The target is a PadR N-terminal domain-containing transcription regulator from an Acidobacteriota bacterium.

Target sequence: MCKIERVPAPHRIPTLPPKEALILDLLVREPALYGLQLVAASKGRLKRGTVYVTLGRMEEKGYISSRLEDAPPEAGGLPRRIYEPTAFGRRVLDAWTHVARRLSPEFAR

Starting antibody Fv, with heavy (HC) and light (LC) chains each numbered sequentially: VH: QVQLVQSGAEVKKPGASVKVSCKASGYTFAEYDINWVRQAPGQGLEWMGEIVIAEGVTYYDEKFQGRVTMTRDTSISTAYMELSRLRSDDTAVYYCARANKKDGLSFDYWGQGTTVTVSS VL: DIQMTQSPSFLSASVGDRVTITCRASQSIDIFLAWYQQKPEKAPKRLIYKASTLDSGVPSRFSGSGSGTEFTLTISSLQPEDFATYYCQQVNDNPYTFGQGTKLEIK

Predicted structure:
């Protein structure tokens, strides 16, 4: 059985820098988080300025989407911008996680 | 069109409190943070604290902790900074400034400033 | 707390000169640095954010560079209206500290 493989052009492969990977991982585990919740969940690995700039870049890449949602009354009821992974973002995370495992010296194969 | 308009100048005696208001217009108030910065006469800028408008969460510089309270009233798009137990070295111009999250939280718009004079 | 040190504190230059102001952070702040211009009795005005992004409406003679701990603001051809005090500010981690300022006088 002959299998023809096409290798996509390298410049078309989505990139996933470490901080974007961290945010995607957090959102896949617990979707619908706002920026301060991501900072808290990162346990010091994300700073507030860094998280918002990174979120903006991830939205432009199509890895995540956001919407305004009213906060519960105990939080003042004000709109918060919450983030969720897109289907594409989940696939990008899955793909790069697989690559990292395949390229690890300890877990090659 | 974004505008931050602060309350007028205040003269206070040592031991009193002052509450400065900052009314926002031209943008969705809850989507941004408000920071407070002061400047003593002839001196540089000193960050005092911030309030995350959407959540009401505050962060203060340690030197003001226990004396400063930052609040907001979203029904009138207004932020407040109250400084208690005033001393003569609290004499300064007090600014509110909007933090833009997409710009890494730098301050893209500033109020005109409120002069607070503390004298015996 | 992250300390921000500007140099020089005072600078005198002529119209048309190239001017450079340096800001040094006590620890890495990545690119999370802004530059502000303040004229006497006025509120500060943001010139540059994220170390090198020019704010809307700011003349192209202003530029910023740097990352990590060392940053510069450059005015390529000084104009009379550039007389002011310039401040850097880190916004990487609170407290969001300012440099002490650089007073620029034009001869």
């Amino acid at each position: 059985m002959c299998k023809i493989e096409r290798v996509p052009a390298p410049h078309r492969i989505p990139t996933l820098p470490p901080k974007e990977a961290l945010i995607l991982d957090l959102l896949v585990r617990e979707p619908a988080l706002y920026g301060l919740q991501l900072v808290a969940a990162s346990k010091g690995r994300l700073k507030r300025g860094t998280v918002y700039v990174t979120l903006g870049r991830m939205e432009e890449k199509g890895y995540i989407s956001s919407r305004l949602e009213d906060a519960p009354p105990e939080a003042g009821g004000l709109p918060r911008r919450i983030y969720e992974p897109t289907a594409f973002g989940r696939r990008v995370l899955d793909a790069w996680t697989h690559v990292a495992r395949r390229l690890s010296p300890e877990f090659a194969r | 069109q974004v505008q931050l308009v602060q309350s007028g100048a205040e003269v206070k005696k040592p031991g009193a409190s002052v509450k400065v208001s900052c009314k926002a217009s031209g943008y969705t108030f809850a989507e941004y943070d408000i920071n407070w910065v002061r400047q003593a006469p002839g001196q540089g800028l000193e960050w005092m604290g911030e309030i995350v408008i959407a959540e009401g969460v505050t962060y203060y510089d340690e030197k003001f902790q226990g004396r400063v309270t930052m609040t907001r009233d979203t029904s009138i798009s207004t932020a407040y900074m109250e400084l208690s137990r005033l001393r003569s070295d609290d004499t300064a111009v007090y600014y509110c400034a909007r933090a833009n999250k997409k710009d890494g939280l730098s301050f893209d718009y500033w109020g005109q400033g409120t002069t607070v004079t503390v004298s015996s | 707390d992250i300390q921000m040190t500007q140099s020089p504190s005072f600078l005198s230059a002529s119209v048309g000169d190239r001017v450079t102001i340096t800001c040094r952070a006590s620890q890495s702040i990545d690119i999370f640095l802004a530059w502000y211009q303040q004229k006497p009795e006025k509120a500060p005005k943001r010139l540059i954010y994220k170390a090198s992004t020019l704010d809307s409406g700011v003349p192209s003679r202003f530029s910023g560079s740097g990352s990590g701990t060392e940053f510069t603001l450059t005015i390529s051809s000084l104009q009379p209206e550039d007389f002011a005090t310039y401040y850097c500010q880190q916004v990487n981690d609170n407290p969001y500290t300012f440099g002490q300022g650089t007073k620029l006088e034009i001869k």

Every structure and effect described here is a computed prediction, and none is a measurement.

## Step 1: HC 53, LC 92 and 94

HC Ile53→Val / LC Asn92→Gln / LC Asn94→Arg replaces residues that only graze the target, at Leu78, Lys47/Thr50 and Arg48 respectively. The result is a large predicted loss, so the start remains the current lead. No reliable pose emerges. An arginine beside target Arg48 could be repelled, but the three mutations cannot be separated.

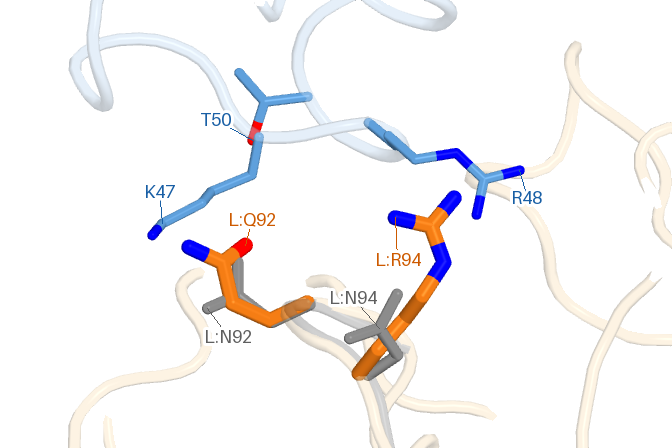
LC Asn92→Gln / LC Asn94→Arg overlaid on the earlier pose, with old side chains gray, new ones orange, and target Lys47, Arg48 and Thr50 blue. Here and below, any dashes link polar atoms that lie close in one sampled model; some don't hold up in repeat predictions, and the text doesn't count them.

## Step 2: LC 32

LC Phe32→Val removes a CDR-L1 ring lying against Gly49, Thr50 and Val53 of a target helix. It is predicted to boost binding greatly and becomes the current lead. Valine still touches target Gly49 and Val53, while LC Ile31 gains contact with target Val53, HC Ala30 reaches target Leu78, and HC Glu55 hydrogen-bonds to target Tyr34. Less bulk here probably lets both chains settle against the target.

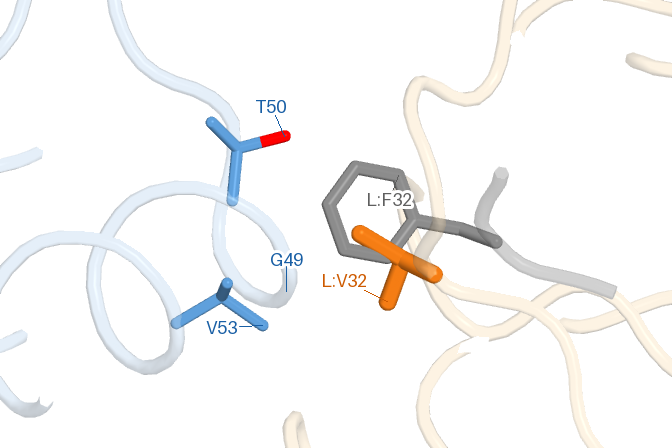
LC Phe32→Val with target Gly49, Thr50 and Val53.

## Step 3: LC 92

LC Asn92→Gly alters a CDR-L3 residue that now hydrogen-bonds to target Thr50 and, backbone to backbone, to Gly49. Predicted binding is about the same, and the mutation is not kept. The backbone bond survives, while the Thr50 bond and LC Asp93's salt bridge to target Lys47 disappear, suggesting that neither is essential.

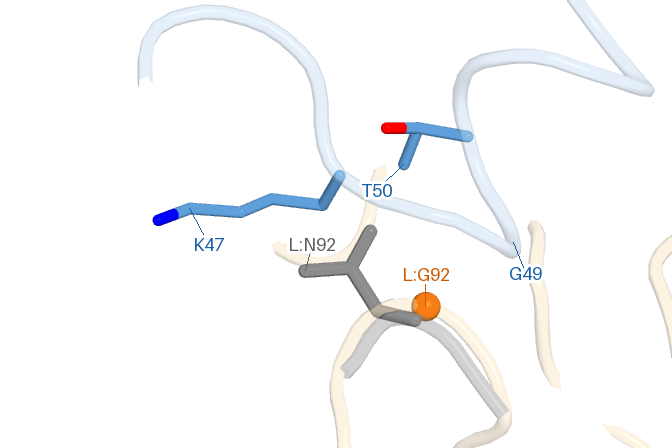
LC Asn92→Gly with target Lys47, Gly49 and Thr50.

## Step 4: HC 59 and 101, LC 92

HC Tyr59→Trp / HC Lys101→Ile / LC Asn92→Asp changes the partners of target Arg48, Tyr52 and Gly49/Thr50, respectively. The prediction hardly moves, and the current lead stays. The aspartate adds hydrogen bonds to the target backbone and the isoleucine reaches target Arg81 as well as Tyr52. However, the tryptophan only brushes target Arg48, which also loses its hydrogen bond to LC Tyr96. Gains and losses may cancel.

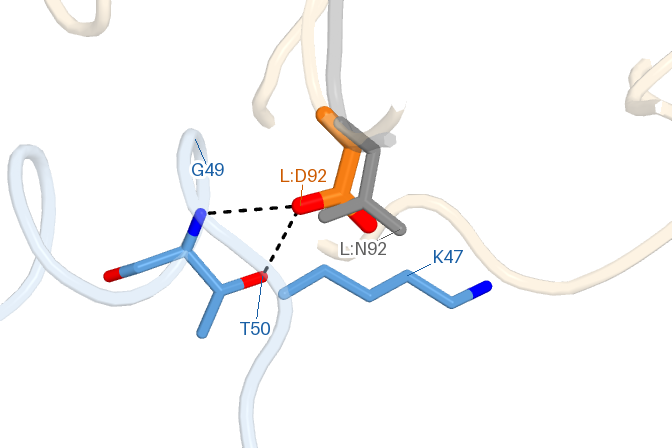
LC Asn92→Asp with target Lys47, Gly49 and Thr50.

## Step 5: HC 56, LC 92 and 96

HC Gly56→Asn / LC Asn92→Asp / LC Tyr96→Phe alters a glycine without steady target contact, the asparagine bonded to target Gly49 and Thr50, and the tyrosine bonded to target Arg48. A predicted gain follows, and all three are carried forward.

LC Asp92 rests against target Lys47 and hydrogen-bonds to the backbone of Arg48, Gly49 and Thr50, plus the Thr50 side chain. Aspartate generally suits the start of a helix, where backbone NH groups lack partners. LC Phe96 loses the hydrogen bond, and HC Asn56 makes no steady contact. The aspartate is a plausible contributor, but it also appeared in the neutral step 4 and is never tested alone.

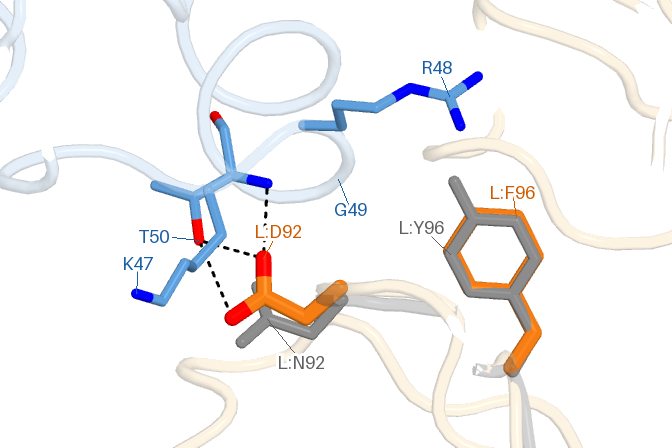
LC Asn92→Asp / LC Tyr96→Phe with target Lys47, Arg48, Gly49 and Thr50.

## Step 6: LC 50

LC Lys50→Leu replaces a CDR-L2 lysine lying against target Val53. This is predicted to diminish binding and is dropped. Leucine scarcely reaches that valine, and HC Glu55 loses a salt bridge to target Arg80. Lysine's reach may matter more here than leucine's hydrophobicity.

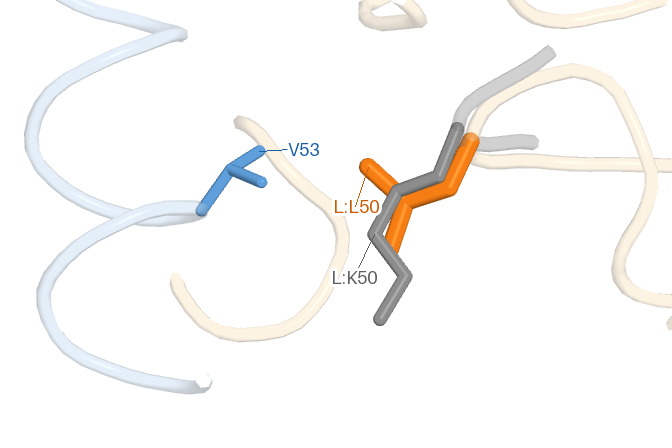
LC Lys50→Leu with target Val53.

## Step 7: HC 50 and 52, LC 30

In HC Glu50→Asp / HC Val52→Leu / LC Asp30→Gln, the original acids form salt bridges with target Arg48 and Lys19 respectively, and the valine touches target Leu36. The set yields a predicted gain and becomes the current lead. HC Asp50 and HC Leu52 keep their partners, while the Lys19 bridge is lost. HC Leu105 now meets target Gly49 and LC Phe96 meets target Arg48, so the shorter acid may draw the helix closer, though the larger leucine could also help.

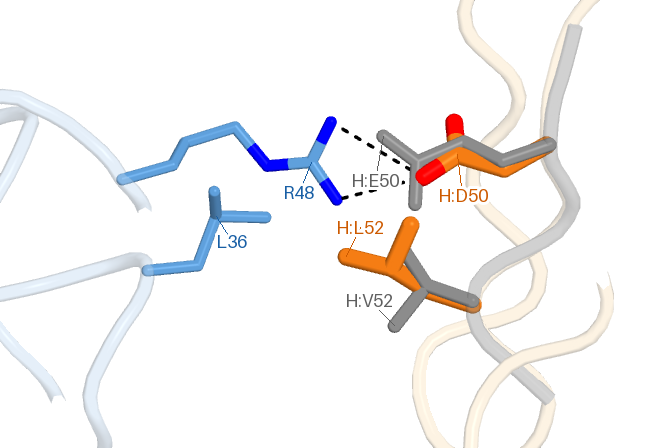
HC Val52→Leu / HC Glu50→Asp with target Leu36 and Arg48.

## Step 8: LC 30

LC Gln30→Asp reverts a residue that skims target Lys19 and Thr50. Predicted binding is essentially unchanged, so glutamine stays. The Lys19 salt bridge returns without evident benefit, perhaps because water competes for both charges. This points to the HC pair as the source of the gain in step 7.

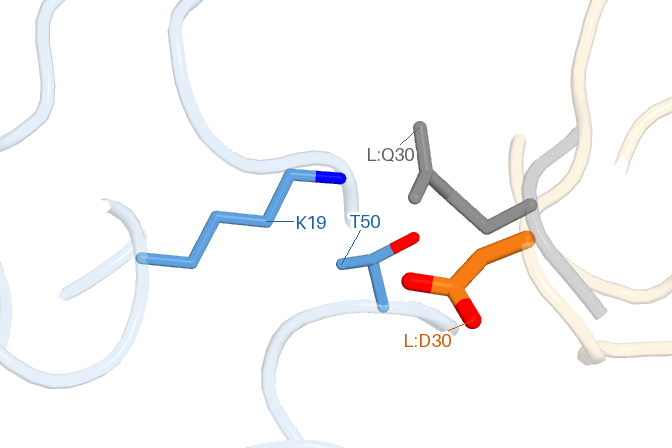
LC Gln30→Asp with target Lys19 and Thr50.

## Step 9: HC 101

HC Lys101→Asp reverses the charge of a CDR-H3 residue resting on target Tyr52. The predicted loss is large, and lysine is retained. Aspartate still touches that ring, but HC Glu55 loses contact with target Arg80 and LC Asn94 loses its hydrogen bond to target Arg48. A short carboxylate probably suits the ring less well than an aliphatic chain, consistent with isoleucine being tolerated in step 4.

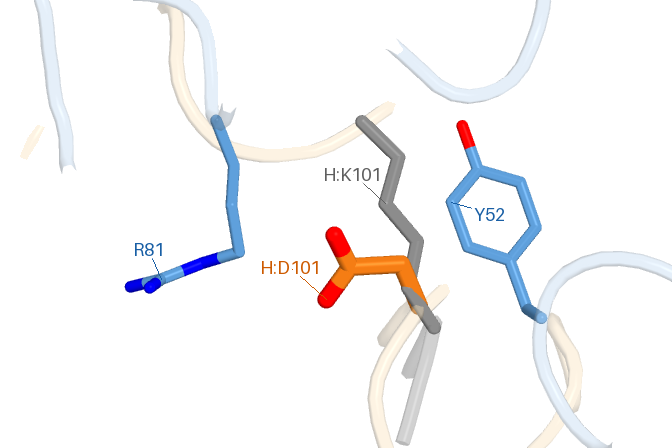
HC Lys101→Asp with target Tyr52 and Arg81.

## Step 10: HC 101, LC 32 and 94

HC Lys101→Tyr / LC Val32→Ile / LC Asn94→Asp changes residues that contact target Tyr52, Gly49 and Arg48, respectively. Together they are predicted to diminish binding sharply and are discarded. Yet the tyrosine adds a hydrogen bond to target Arg81, the isoleucine covers more of the helix, and the aspartate forms a salt bridge with target Arg48. These contacts do not explain the loss, although renewed bulk at LC 32 would fit step 2.

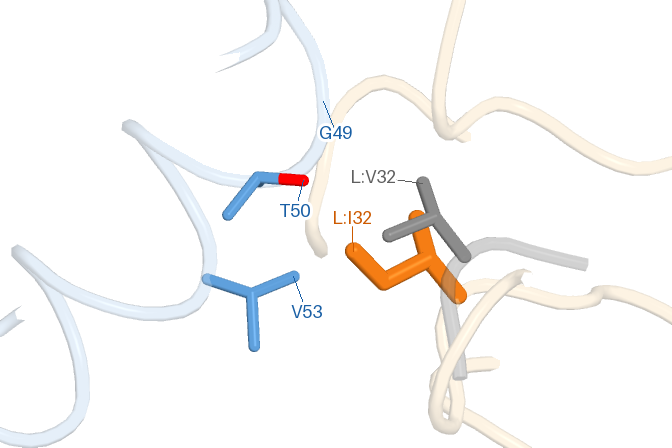
LC Val32→Ile with target Gly49, Thr50 and Val53.

## Step 11: HC 55 and 101, LC 96

HC Glu55→Phe / HC Lys101→Tyr / LC Phe96→Tyr replaces the neighbors of target Tyr34/Arg80, Tyr52 and Arg48, in that order. A large predicted loss leaves the current lead in place. The variant cannot be placed reliably on the target. HC Tyr101 is shared with step 10, which makes it a suspect without isolating it.

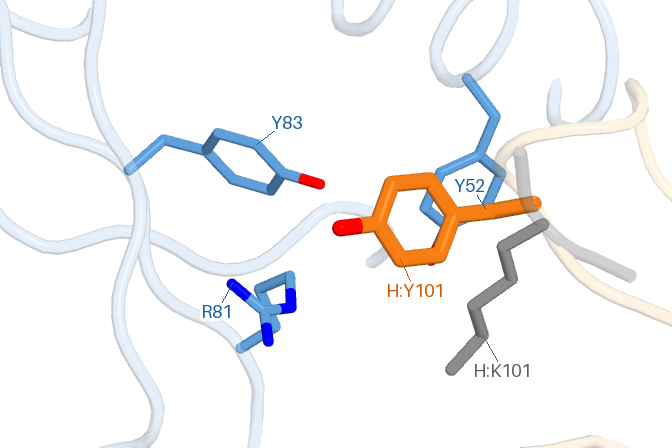
HC Lys101→Tyr overlaid on the earlier pose, with target Tyr52, Arg81 and Tyr83.

## Step 12: HC 104 and 105, LC 91

In HC Gly104→Pro / HC Leu105→Ile / LC Val91→Ile, the original leucine nestles against target Arg48, Gly49 and Tyr52, while the other two skim the same helix. Predicted binding falls steeply, and none is kept. HC Ile105 holds only target Tyr52, and HC Lys101, LC Ile31 and LC Val32 lose their packing against the helix. A rigid proline beside a β-branched residue may reshape CDR-H3.

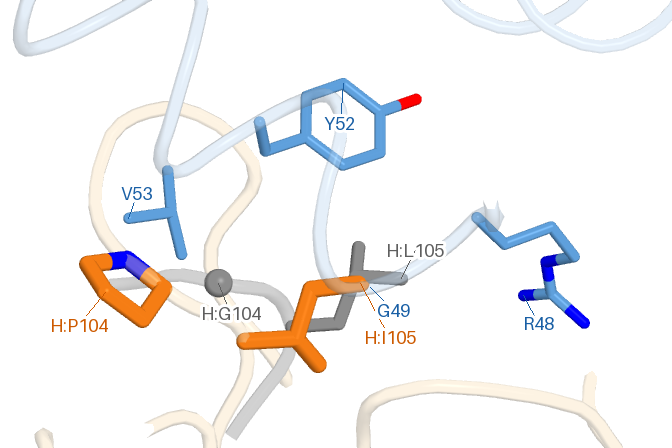
HC Leu105→Ile / HC Gly104→Pro with target Arg48, Gly49, Tyr52 and Val53.

## Step 13: HC 57 and 104, LC 94

HC Val57→Ala / HC Gly104→Glu / LC Asn94→Leu affects faint contacts with target Leu36 and the helix around Tyr52, and a hydrogen bond to target Arg48. The set is rejected after a large predicted loss. With no dependable pose, reasons are tentative: leucine's side chain cannot make the hydrogen bond, and glutamate may not fit where glycine sat.

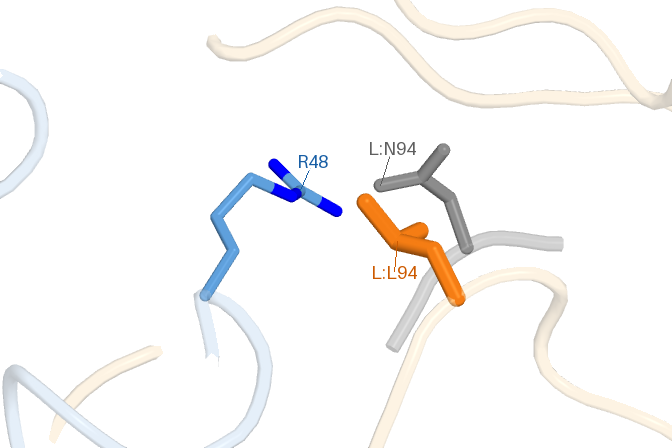
LC Asn94→Leu with target Arg48.

## Step 14: HC 55 and 57, LC 27

HC Glu55→Trp / HC Val57→Ile / LC Gln27→Asp replaces a glutamate against target Tyr34 and Arg80, a valine grazing target Leu36, and a glutamine without lasting contact. This is predicted to diminish binding greatly and is not adopted. Tryptophan keeps both partners and adds target Leu36, while the other two touch only lightly. The contacts offer no clear explanation, though removing an acid near target Arg80 may be costly.

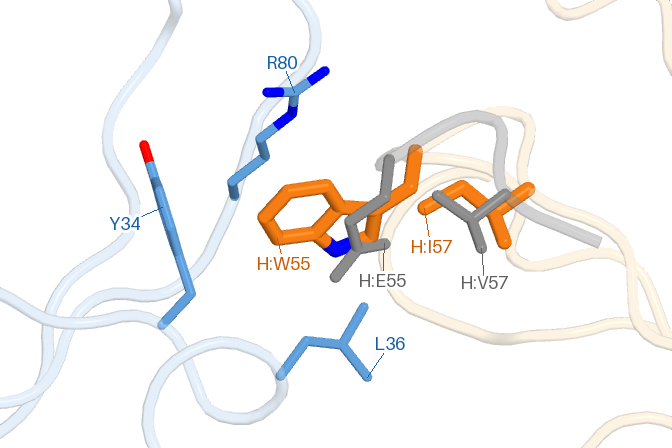
HC Glu55→Trp / HC Val57→Ile with target Tyr34, Leu36 and Arg80.

## Step 15: HC 50, LC 50 and 93

HC Asp50→Lys / LC Lys50→Phe / LC Asp93→Glu alters a salt bridge to target Arg48, packing against target Val53, and a salt bridge to target Lys47. The outcome is a large predicted loss, and the current lead stands. No trustworthy pose results. Repulsion between the new HC lysine and target Arg48 is a likely cause, though it is not tested separately.

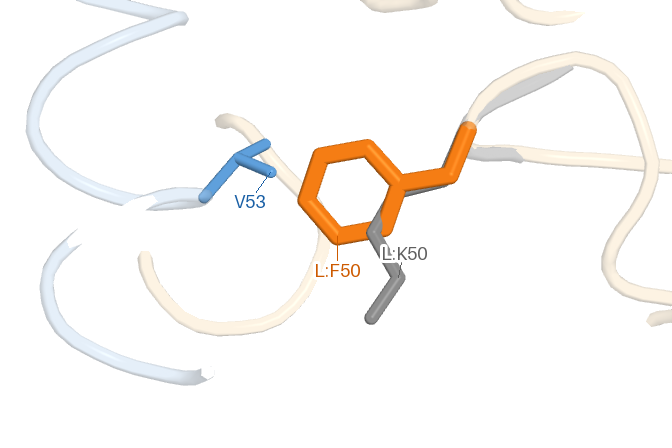
LC Lys50→Phe overlaid on the earlier pose, with target Val53.

## What the predictions favor

The best design overall comes from step 7. It has a confidently modelled interface and is predicted to bind far better than the start, from which it differs by HC Glu50→Asp / Val52→Leu / Gly56→Asn and LC Asp30→Gln / Phe32→Val / Asn92→Asp / Tyr96→Phe.

Final sequence: VH: QVQLVQSGAEVKKPGASVKVSCKASGYTFAEYDINWVRQAPGQGLEWMGDILIAENVTYYDEKFQGRVTMTRDTSISTAYMELSRLRSDDTAVYYCARANKKDGLSFDYWGQGTTVTVSS VL: DIQMTQSPSFLSASVGDRVTITCRASQSIQIVLAWYQQKPEKAPKRLIYKASTLDSGVPSRFSGSGSGTEFTLTISSLQPEDFATYYCQQVDDNPFTFGQGTKLEIK

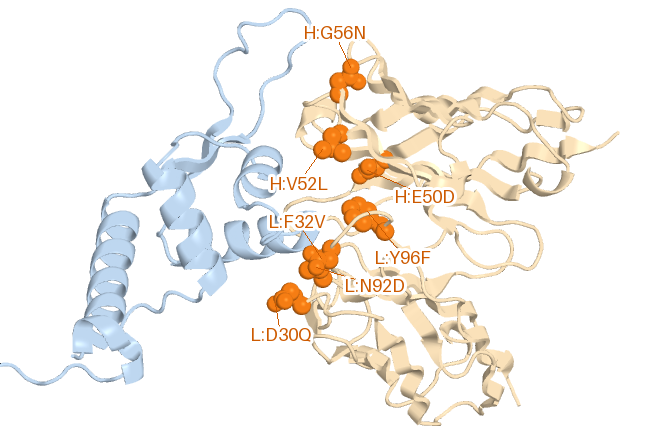
The final complex, with the target pale blue, the binder pale orange, and side chains that differ from the start as orange spheres.

The predictions favor a close fit to the target helix spanning Arg48 to Val53. Target Arg48 is held by an acid at HC 50, rings at HC 59 and LC 96, and an amide at LC 94. LC Asp92 bonds to the helix backbone, and LC Asp93 pairs with target Lys47. A small hydrophobic residue at LC 32, leucine at HC 105, and long lysine chains at HC 101 and LC 50 cover the helix surface. Nearby, HC Leu52 meets target Leu36, HC Glu55 meets target Tyr34 and Arg80, and HC Ala30 and Thr74 meet target Leu78.

Single mutations argue most clearly against phenylalanine at LC 32, aspartate at HC 101 and leucine at LC 50. Combined mutations suggest, less certainly, avoiding positive charge beside target Arg48, aromatic rings at HC 55 or 101, and replacement of HC Gly104.